Fitting a helical minibinder to a YlbF family regulator

How do you grip a protein surface that is greasy and charged at once? On this YlbF family regulator, the site is a set of helices where aromatic and aliphatic side chains lie among acids and bases. A binder has to cover the nonpolar patches while leaving each charge either a partner or access to water.

The target sequence is: MDDIVALAERLGKAIAASPQAAKLNAARKALEAEAETAQLLKDYNAQARKIAQLEDQQKPVEVQDKHKLEELHNRLAASQTFKSFTIAQVEYVDLMRKVNQAISRNIGEADRTRQPPAPA

The starting design, an 86-residue minibinder that meets the site with two helices, is: STPGERRARKRRINQLVKELLQAQVGRELAPDGFFKRLRELRESGASEEAIAELRARHETAMVQYDELIEKLARPLAAEVKAEDAD

Modelled complex:
Amino acid sequence: MDDIVALAERLGKAIAASPQAAKLNAARKALEAEAETAQLLKDYNAQARKIAQLEDQQKPVEVQDKHKLEELHNRLAASQTFKSFTIAQVEYVDLMRKVNQAISRNIGEADRTRQPPAPA
Amino acid sequence: STPGERRARKRRINQLVKELLQAQVGRELAPDGFFKRLRELRESGASEEAIAELRARHETAMVQYDELIEKLARPLAAEVKAEDAD
């Protein structure tokens, strides 16, 4: 048990030291430092939550609500800082997926994705 | 590349960013919805089998969100790299 936990701590430290973690941390700081883009992201998330709540309540989503989300999306898509942050997030999630697959593969859960092994 | 090809690339990037944001928000909200629904089942006296089914569906949804996010991220990264090189 202690040996397994020690290995998990080493893995956590390796993940924290990875290029993916560093890139994500830097991109997050850059996004937070760009006030206009940071506010756009907050507004987008708030508008998306509003629309999701209306749909959950089976209430109509107004045309104005959809237009506001599209406008926020277009402004975010124009930001290189937001694009870089998005890519960094996805690269980090991909790292974590690979880590989880390696763990699952070795404890008998490798077939969850149903991907065939590559031929030799 | 031509101006038409650059416009097409920008449209593809915008669509991928929109889909990725939607998937990320869905993933972010899913735990709140799960815990709200779990509380409702417990207050109604739902069986342990109903609670286990809810938990299994939540776990499956989280995997599906992660898979969708990764599926969208690869072409987005490729398109952004190509745009930067152009």
């Amino acid at each position: 048990m202690d040996d397994i936990v020690a290995l998990a701590e080493r893995l956590g430290k390796a993940i924290a030291a990875s290029p993916q973690a560093a890139k994500l941390n830097a991109a997050r700081k850059a996004l937070e430092a760009e006030a206009e883009t940071a506010q756009l992201l907050k507004d987008y998330n708030a508008q998306a939550r509003k629309i999701a709540q209306l749909e959950d309540q089976q209430k109509p989503v107004e045309v104005q609500d959809k237009h506001k989300l599209e406008e926020l999306h277009n402004r975010l898509a124009a930001s290189q800082t937001f694009k870089s942050f998005t890519i960094a997030q996805v690269e980090y999630v991909d790292l974590m997926r690979k880590v989880n697959q390696a763990i699952s593969r070795n404890i008998g859960e490798a077939d969850r994705t149903r991907q065939p092994p590559a031929p030799a | 590349s031509t101006p038409g090809e650059r416009r097409a690339r920008k449209r593809r990037i915008n669509q991928l960013v929109k889909e990725l944001l939607q998937a990320q928000v869905g993933r972010e909200l899913a735990p709140d919805g799960f815990f709200k629904r779990l509380r409702e089942l417990r207050e109604s006296g739902a069986s342990e089998e109903a609670i286990a089914e809810l938990r299994a569906r939540h776990e499956t949804a989280m995997v599906q969100y992660d898979e969708l996010i990764e599926k969208l991220a690869r072409p987005l990264a490729a398109e952004v790299k190509a745009e930067d090189a152009d």

Every structure and outcome here comes from computation, and nothing has been measured. Each mutation is in the binder, and each mutant is compared with the current lead, the best design up to that point.

Would Ala73Gln with Arg74Tyr help or hurt the predicted interaction? Help. In the second helix, Arg74 sits near the target's Arg97, positive against positive. Tyrosine removes that pairing, lies against target Val90 and Asp94, and hydrogen-bonds to the side chain and backbone of Asp94. Gln73 touches Val90, as alanine did. The tyrosine is the tempting explanation, but this mutant cannot separate the two changes. Both go into the current lead.

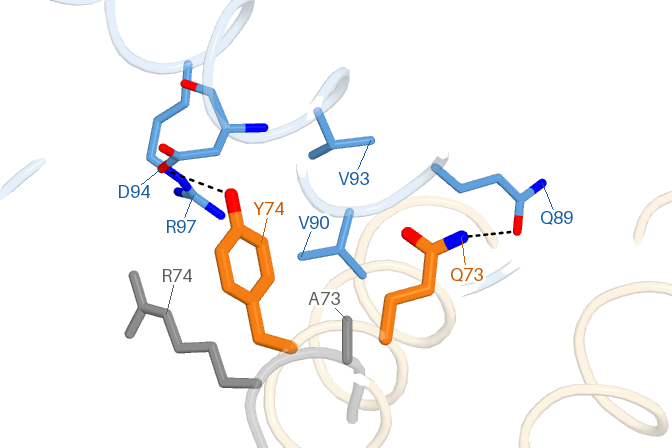
Arg74Tyr and Ala73Gln beside target Val90, Asp94 and Arg97, with old side chains gray, new ones orange and target residues blue. Only one of the repeated predictions is pictured each time, with dashes for its possible hydrogen bonds; some don't hold up in repeat predictions, and the text doesn't count them.

Is predicted binding worse or better with Val25Trp and Gln73Ser? Worse. Val25, in the first helix, rests on the target's Ala48, and Gln73 on its Val90. The mutant has no reliable docked position. Tryptophan may be too bulky or serine too small, and we cannot tell which matters.

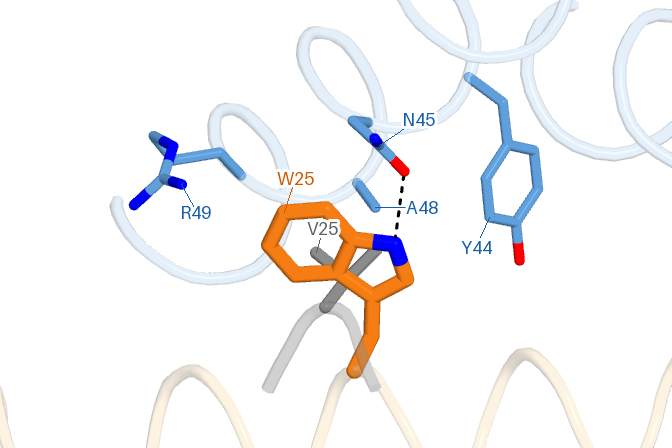
Val25Trp near target Tyr44, Asn45, Ala48 and Arg49.

If Leu21Ala were made, would you expect a stronger or weaker binder? Weaker. Leu21 reaches from the first helix to the target's aromatic Tyr44 and Phe82. With alanine, no convincing complex emerges, probably because a lone methyl group cannot fill that space.

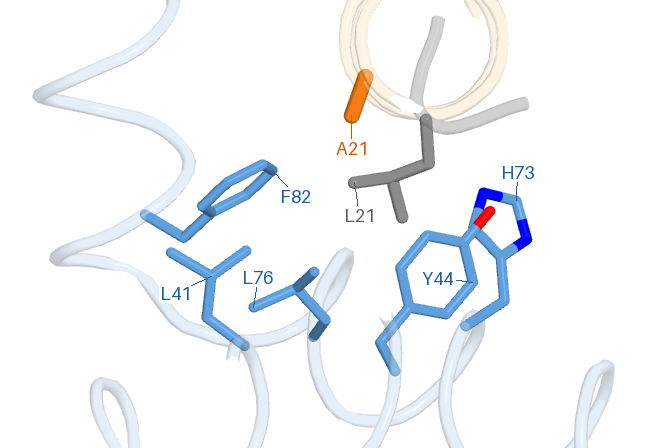
Leu21Ala near target Tyr44, His73, Leu76 and Phe82.

What do Asp32Ser and Lys81Pro together do to computed affinity? It falls sharply. Asp32 forms a salt bridge with the target's Arg49, while Lys81 lies along target Ile87 and pairs with Glu91. Both charges vanish, proline tends to disrupt a helix, and the binder's placement becomes uncertain. Either mutation could be responsible.

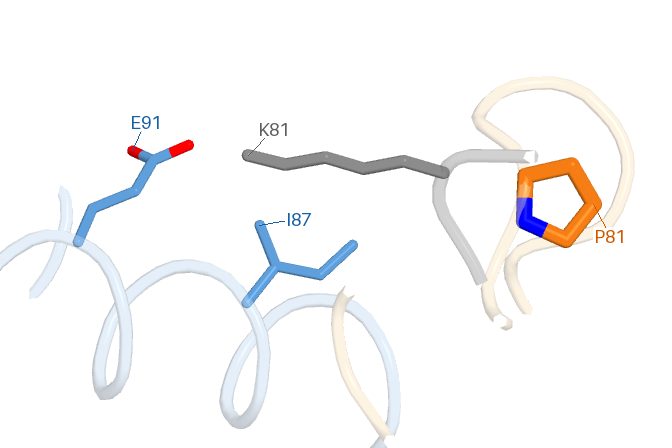
Lys81Pro near target Ile87 and Glu91, with the mutant laid onto the earlier design's pose.

Is Glu70Arg worth synthesizing for tighter binding? Probably not; predicted binding looks about the same. The binder's Glu70, in the second helix, touches target Val93 and forms a salt bridge with Arg97. Arginine finds no lasting partner, yet the reversal costs little, suggesting that this bridge is dispensable. We keep glutamate.

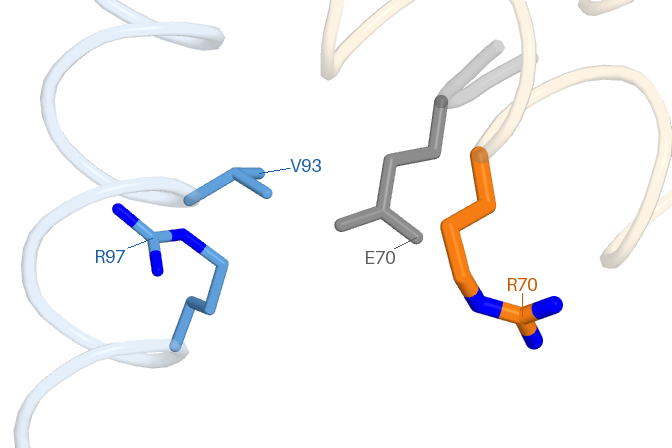
Glu70Arg near target Val93 and Arg97.

Would Leu76Ser help or hurt the modelled interaction? Hurt, and badly. The binder's Leu76 leans on target Thr86, and with serine the complex cannot be placed with confidence. A small polar side chain presumably gives up nonpolar burial, and it may weaken the helix too.

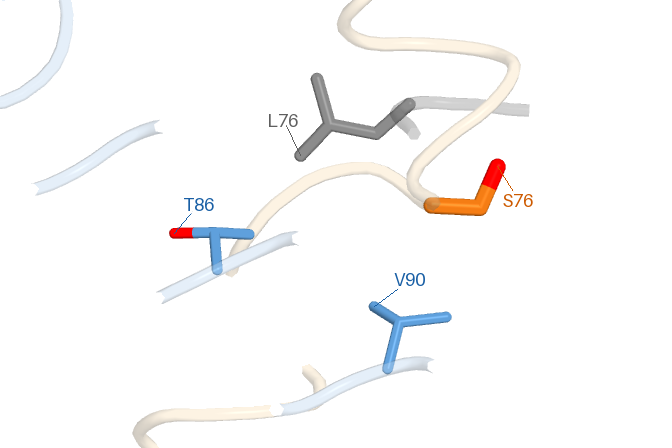
Leu76Ser near target Thr86 and Val90.

With Gln73Trp, should we expect binding to be worse or better? Worse. The ring keeps glutamine's contact with target Val90 and adds Val93. In the first helix, however, Asn14 and Val17 lose their hold on target His73, while Leu21 gains one. Perhaps the extra bulk changes how the binder sits.

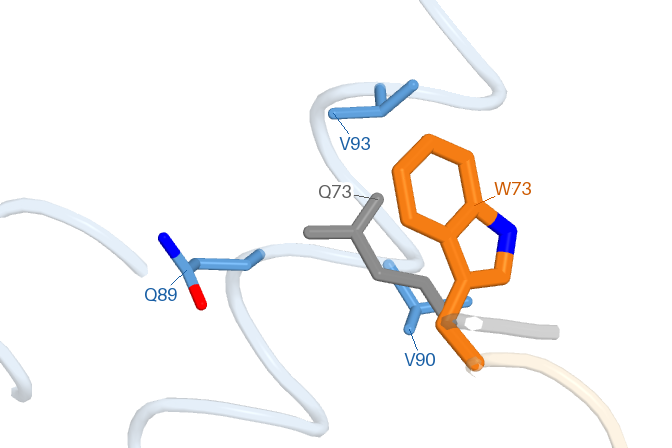
Gln73Trp near target Gln89, Val90 and Val93.

Does Lys81Arg make a stronger or weaker binder in the prediction? Much stronger. Arginine keeps lysine's partners, lying against target Ile87 and pairing with Glu91. Elsewhere, Val17 gains target Phe82 and Leu21 gains His73, while Asn14 and Lys18 lose hydrogen bonds to His73. Arginine's broad, flat charged group may suit Glu91 better, though the contacts alone do not explain so large a gain. Arg81 joins the current lead.

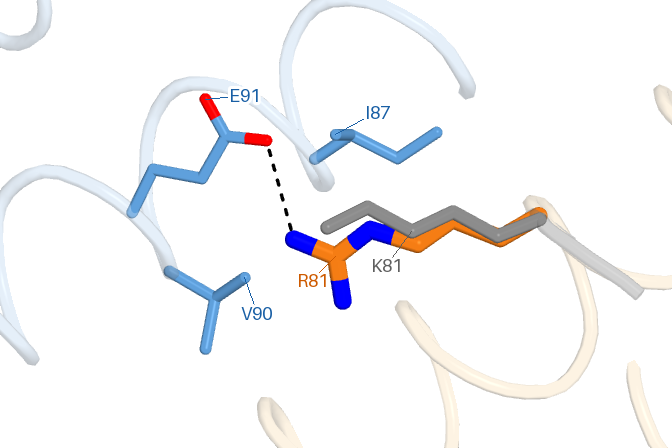
Lys81Arg near target Ile87, Val90 and Glu91.

How does Glu28Ile affect predicted affinity? It drops steeply. Glu28, in the first helix, forms a salt bridge with the target's Arg49. Isoleucine only grazes that arginine and cannot balance its charge, so this ion pair appears to matter.

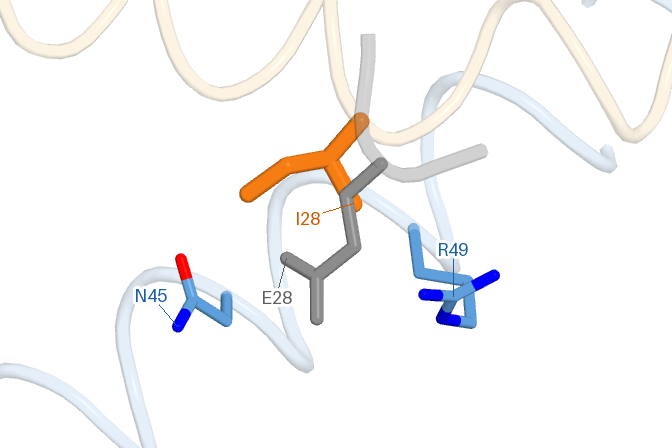
Glu28Ile near target Asn45 and Arg49.

Would Ile13Leu be worth making if you want a tighter grip? No, it is predicted to bind far worse. Ile13, in the first helix, just brushes the target's Ala77 and Lys83, and leucine brushes only Lys83. Such faint contacts do not account for the size of the loss.

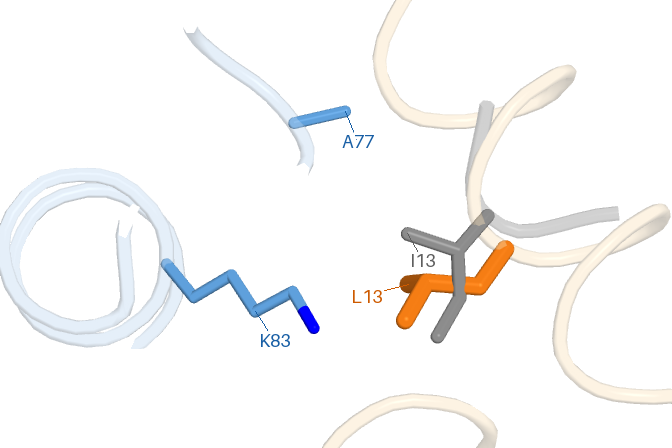
Ile13Leu near target Ala77 and Lys83.

Do Val17Thr and Arg81Ser help or hurt the computed interaction? They hurt greatly. Threonine keeps valine's contacts with target Ala77 and Phe82, though it brings a hydroxyl to a nonpolar patch. Serine holds neither Ile87 nor Glu91, and the binder's Tyr74 loses a hydrogen bond to target Asp94. The lost contacts point toward position 81, but threonine may share the blame.

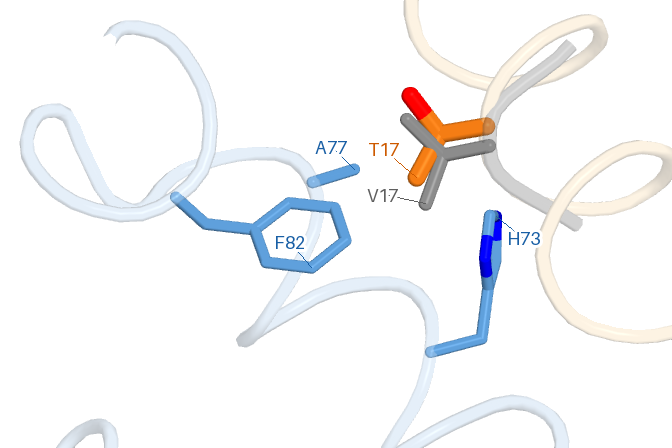
Val17Thr near target His73, Ala77 and Phe82.

Is modelled binding worse or better with Glu83Gln? Far worse. Glu83, in the second helix, pairs with the target's Lys83. Glutamine is nearly the same shape but neutral, and makes no persistent contact; the hydrogen bond from Tyr74 to target Asp94 also goes. The negative charge seems to be what counts.

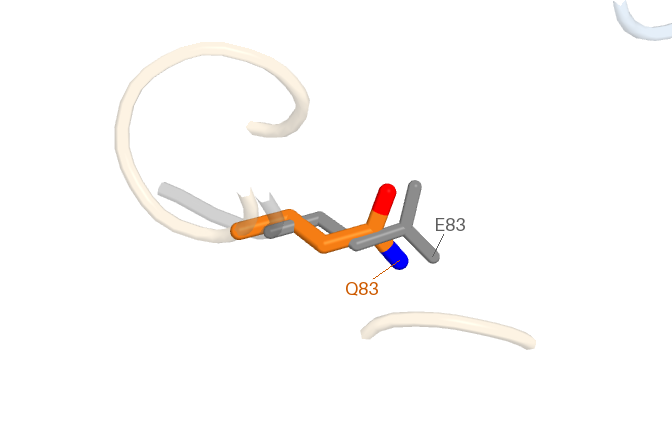
Glu83Gln, with the old binder laid onto the new pose and no target residue close enough to draw.

If Arg81Asn were made, would you predict a stronger or weaker binder? Much weaker. Asparagine scarcely reaches the target's Ile87 and loses the salt bridge to Glu91. Here the position changes alone, supporting the idea that it needs both length and positive charge.

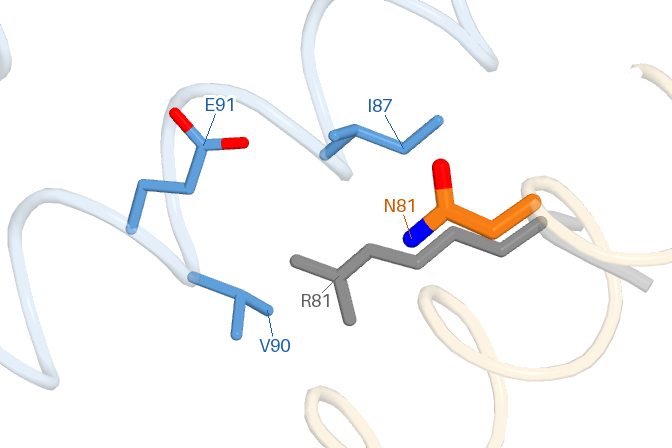
Arg81Asn near target Ile87, Val90 and Glu91.

What happens to computed affinity with Tyr74Arg? It decreases. In the current lead, Tyr74 covers target Val90 and Asp94 and hydrogen-bonds to Asp94 and Arg97. Arginine settles on none of them. The binder shifts, parting its Val25 from target Ala48 and its Lys36 from target Asp56. This isolates tyrosine's contribution, which likely combines a flat packing surface with an uncharged hydrogen-bonding tip.

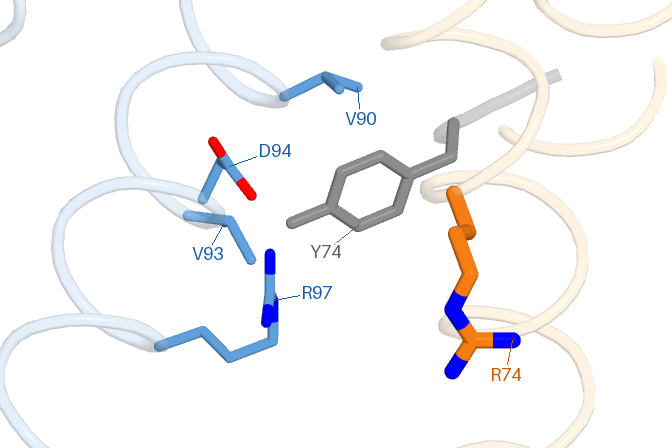
Tyr74Arg near target Val90, Val93, Asp94 and Arg97.

Does Leu21Met merit synthesis as a route to tighter binding? No, the prediction is far worse. Leucine contacts the target's Tyr44, His73 and Phe82; methionine trades Tyr44 for target Leu76. Since alanine also loses ground here, the pocket seems to favor leucine's branched shape as well as its nonpolar bulk.

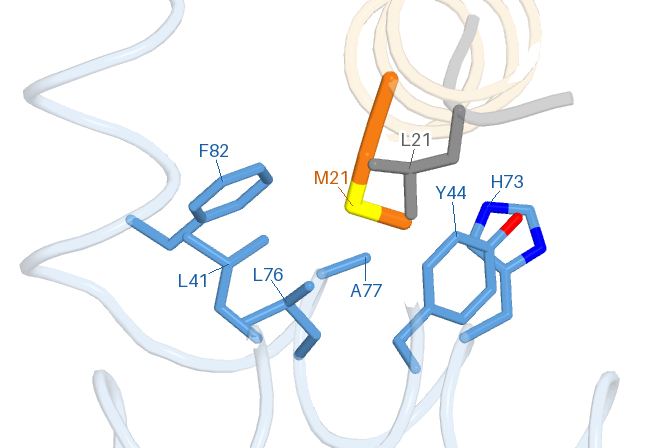
Leu21Met near target Tyr44, His73, Leu76 and Phe82.

Is Gln73Met expected to help or hurt the interaction? Hurt. Methionine keeps the contact with target Val90 and adds Gln89, so the contacts offer no clear reason. As with tryptophan, a greasier residue here touches more of the target without improving the prediction.

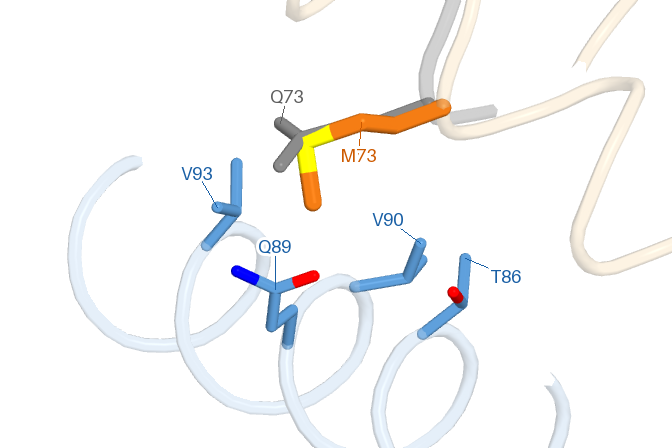
Gln73Met near target Thr86, Gln89, Val90 and Val93.

Does predicted binding get worse or better with Val80Tyr? Better. Val80, in the second helix, touches the target's Lys83 and Ile87. Tyrosine keeps both, adds Thr86 and hydrogen-bonds to the backbone of target Ala77. The binder's Asp84 also gains a salt bridge to Lys83, although Leu21 loses target Phe82 and the binder's Ala77 loses Ile87. The longer ring plausibly covers more surface while bringing its hydroxyl to a partner. We keep Tyr80.

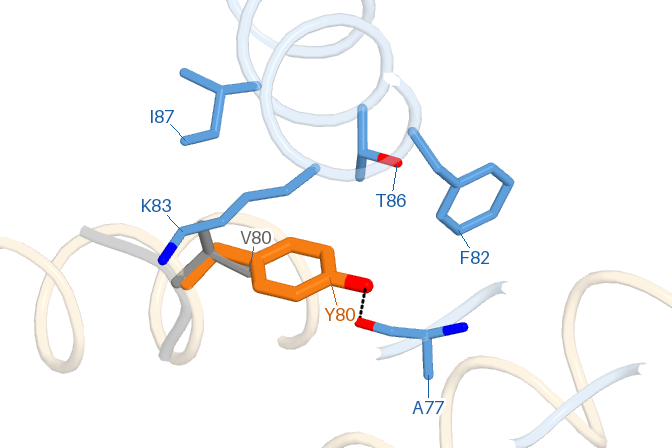
Val80Tyr near target Ala77, Lys83, Thr86 and Ile87.

That mutant is the best design overall. It carries Ala73Gln, Arg74Tyr, Val80Tyr and Lys81Arg, has a confidently modelled interface, and is predicted to bind far better than the starting design.

Its sequence is: STPGERRARKRRINQLVKELLQAQVGRELAPDGFFKRLRELRESGASEEAIAELRARHETAMVQYDELIEKLQYPLAAEYRAEDAD

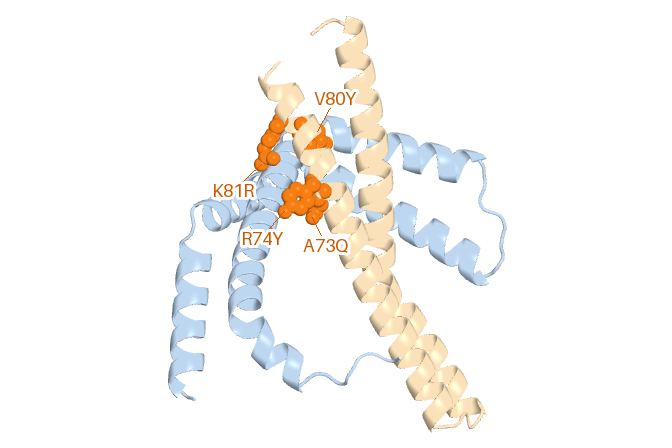
The final complex, with the target pale blue, the binder pale orange and side chains that differ from the start as orange spheres.

So what does this target want? On the binder's first helix, the predictions favor leucine at 21 against target Tyr44 and His73, an acid at 28 facing Arg49, and isoleucine at 13, for unclear reasons. The valines at 17 and 25 make nonpolar contacts, but neither is tested alone.

On the second helix, they favor tyrosines at 74 and 80, where a ring can pack and its hydroxyl can find a partner. They also favor leucine at 76 against target Thr86, arginine at 81 reaching across Ile87 to Glu91, and an acid at 83 for Lys83. Position 70 tolerates a charge reversal.

The predictions argue against shrinking the side chains at 21, 76 or 81, neutralizing the acids at 28 or 83, placing arginine at 74, or putting large greasy residues at 73. Even conservative swaps deserve care, since small changes in shape move predicted binding a long way in both directions.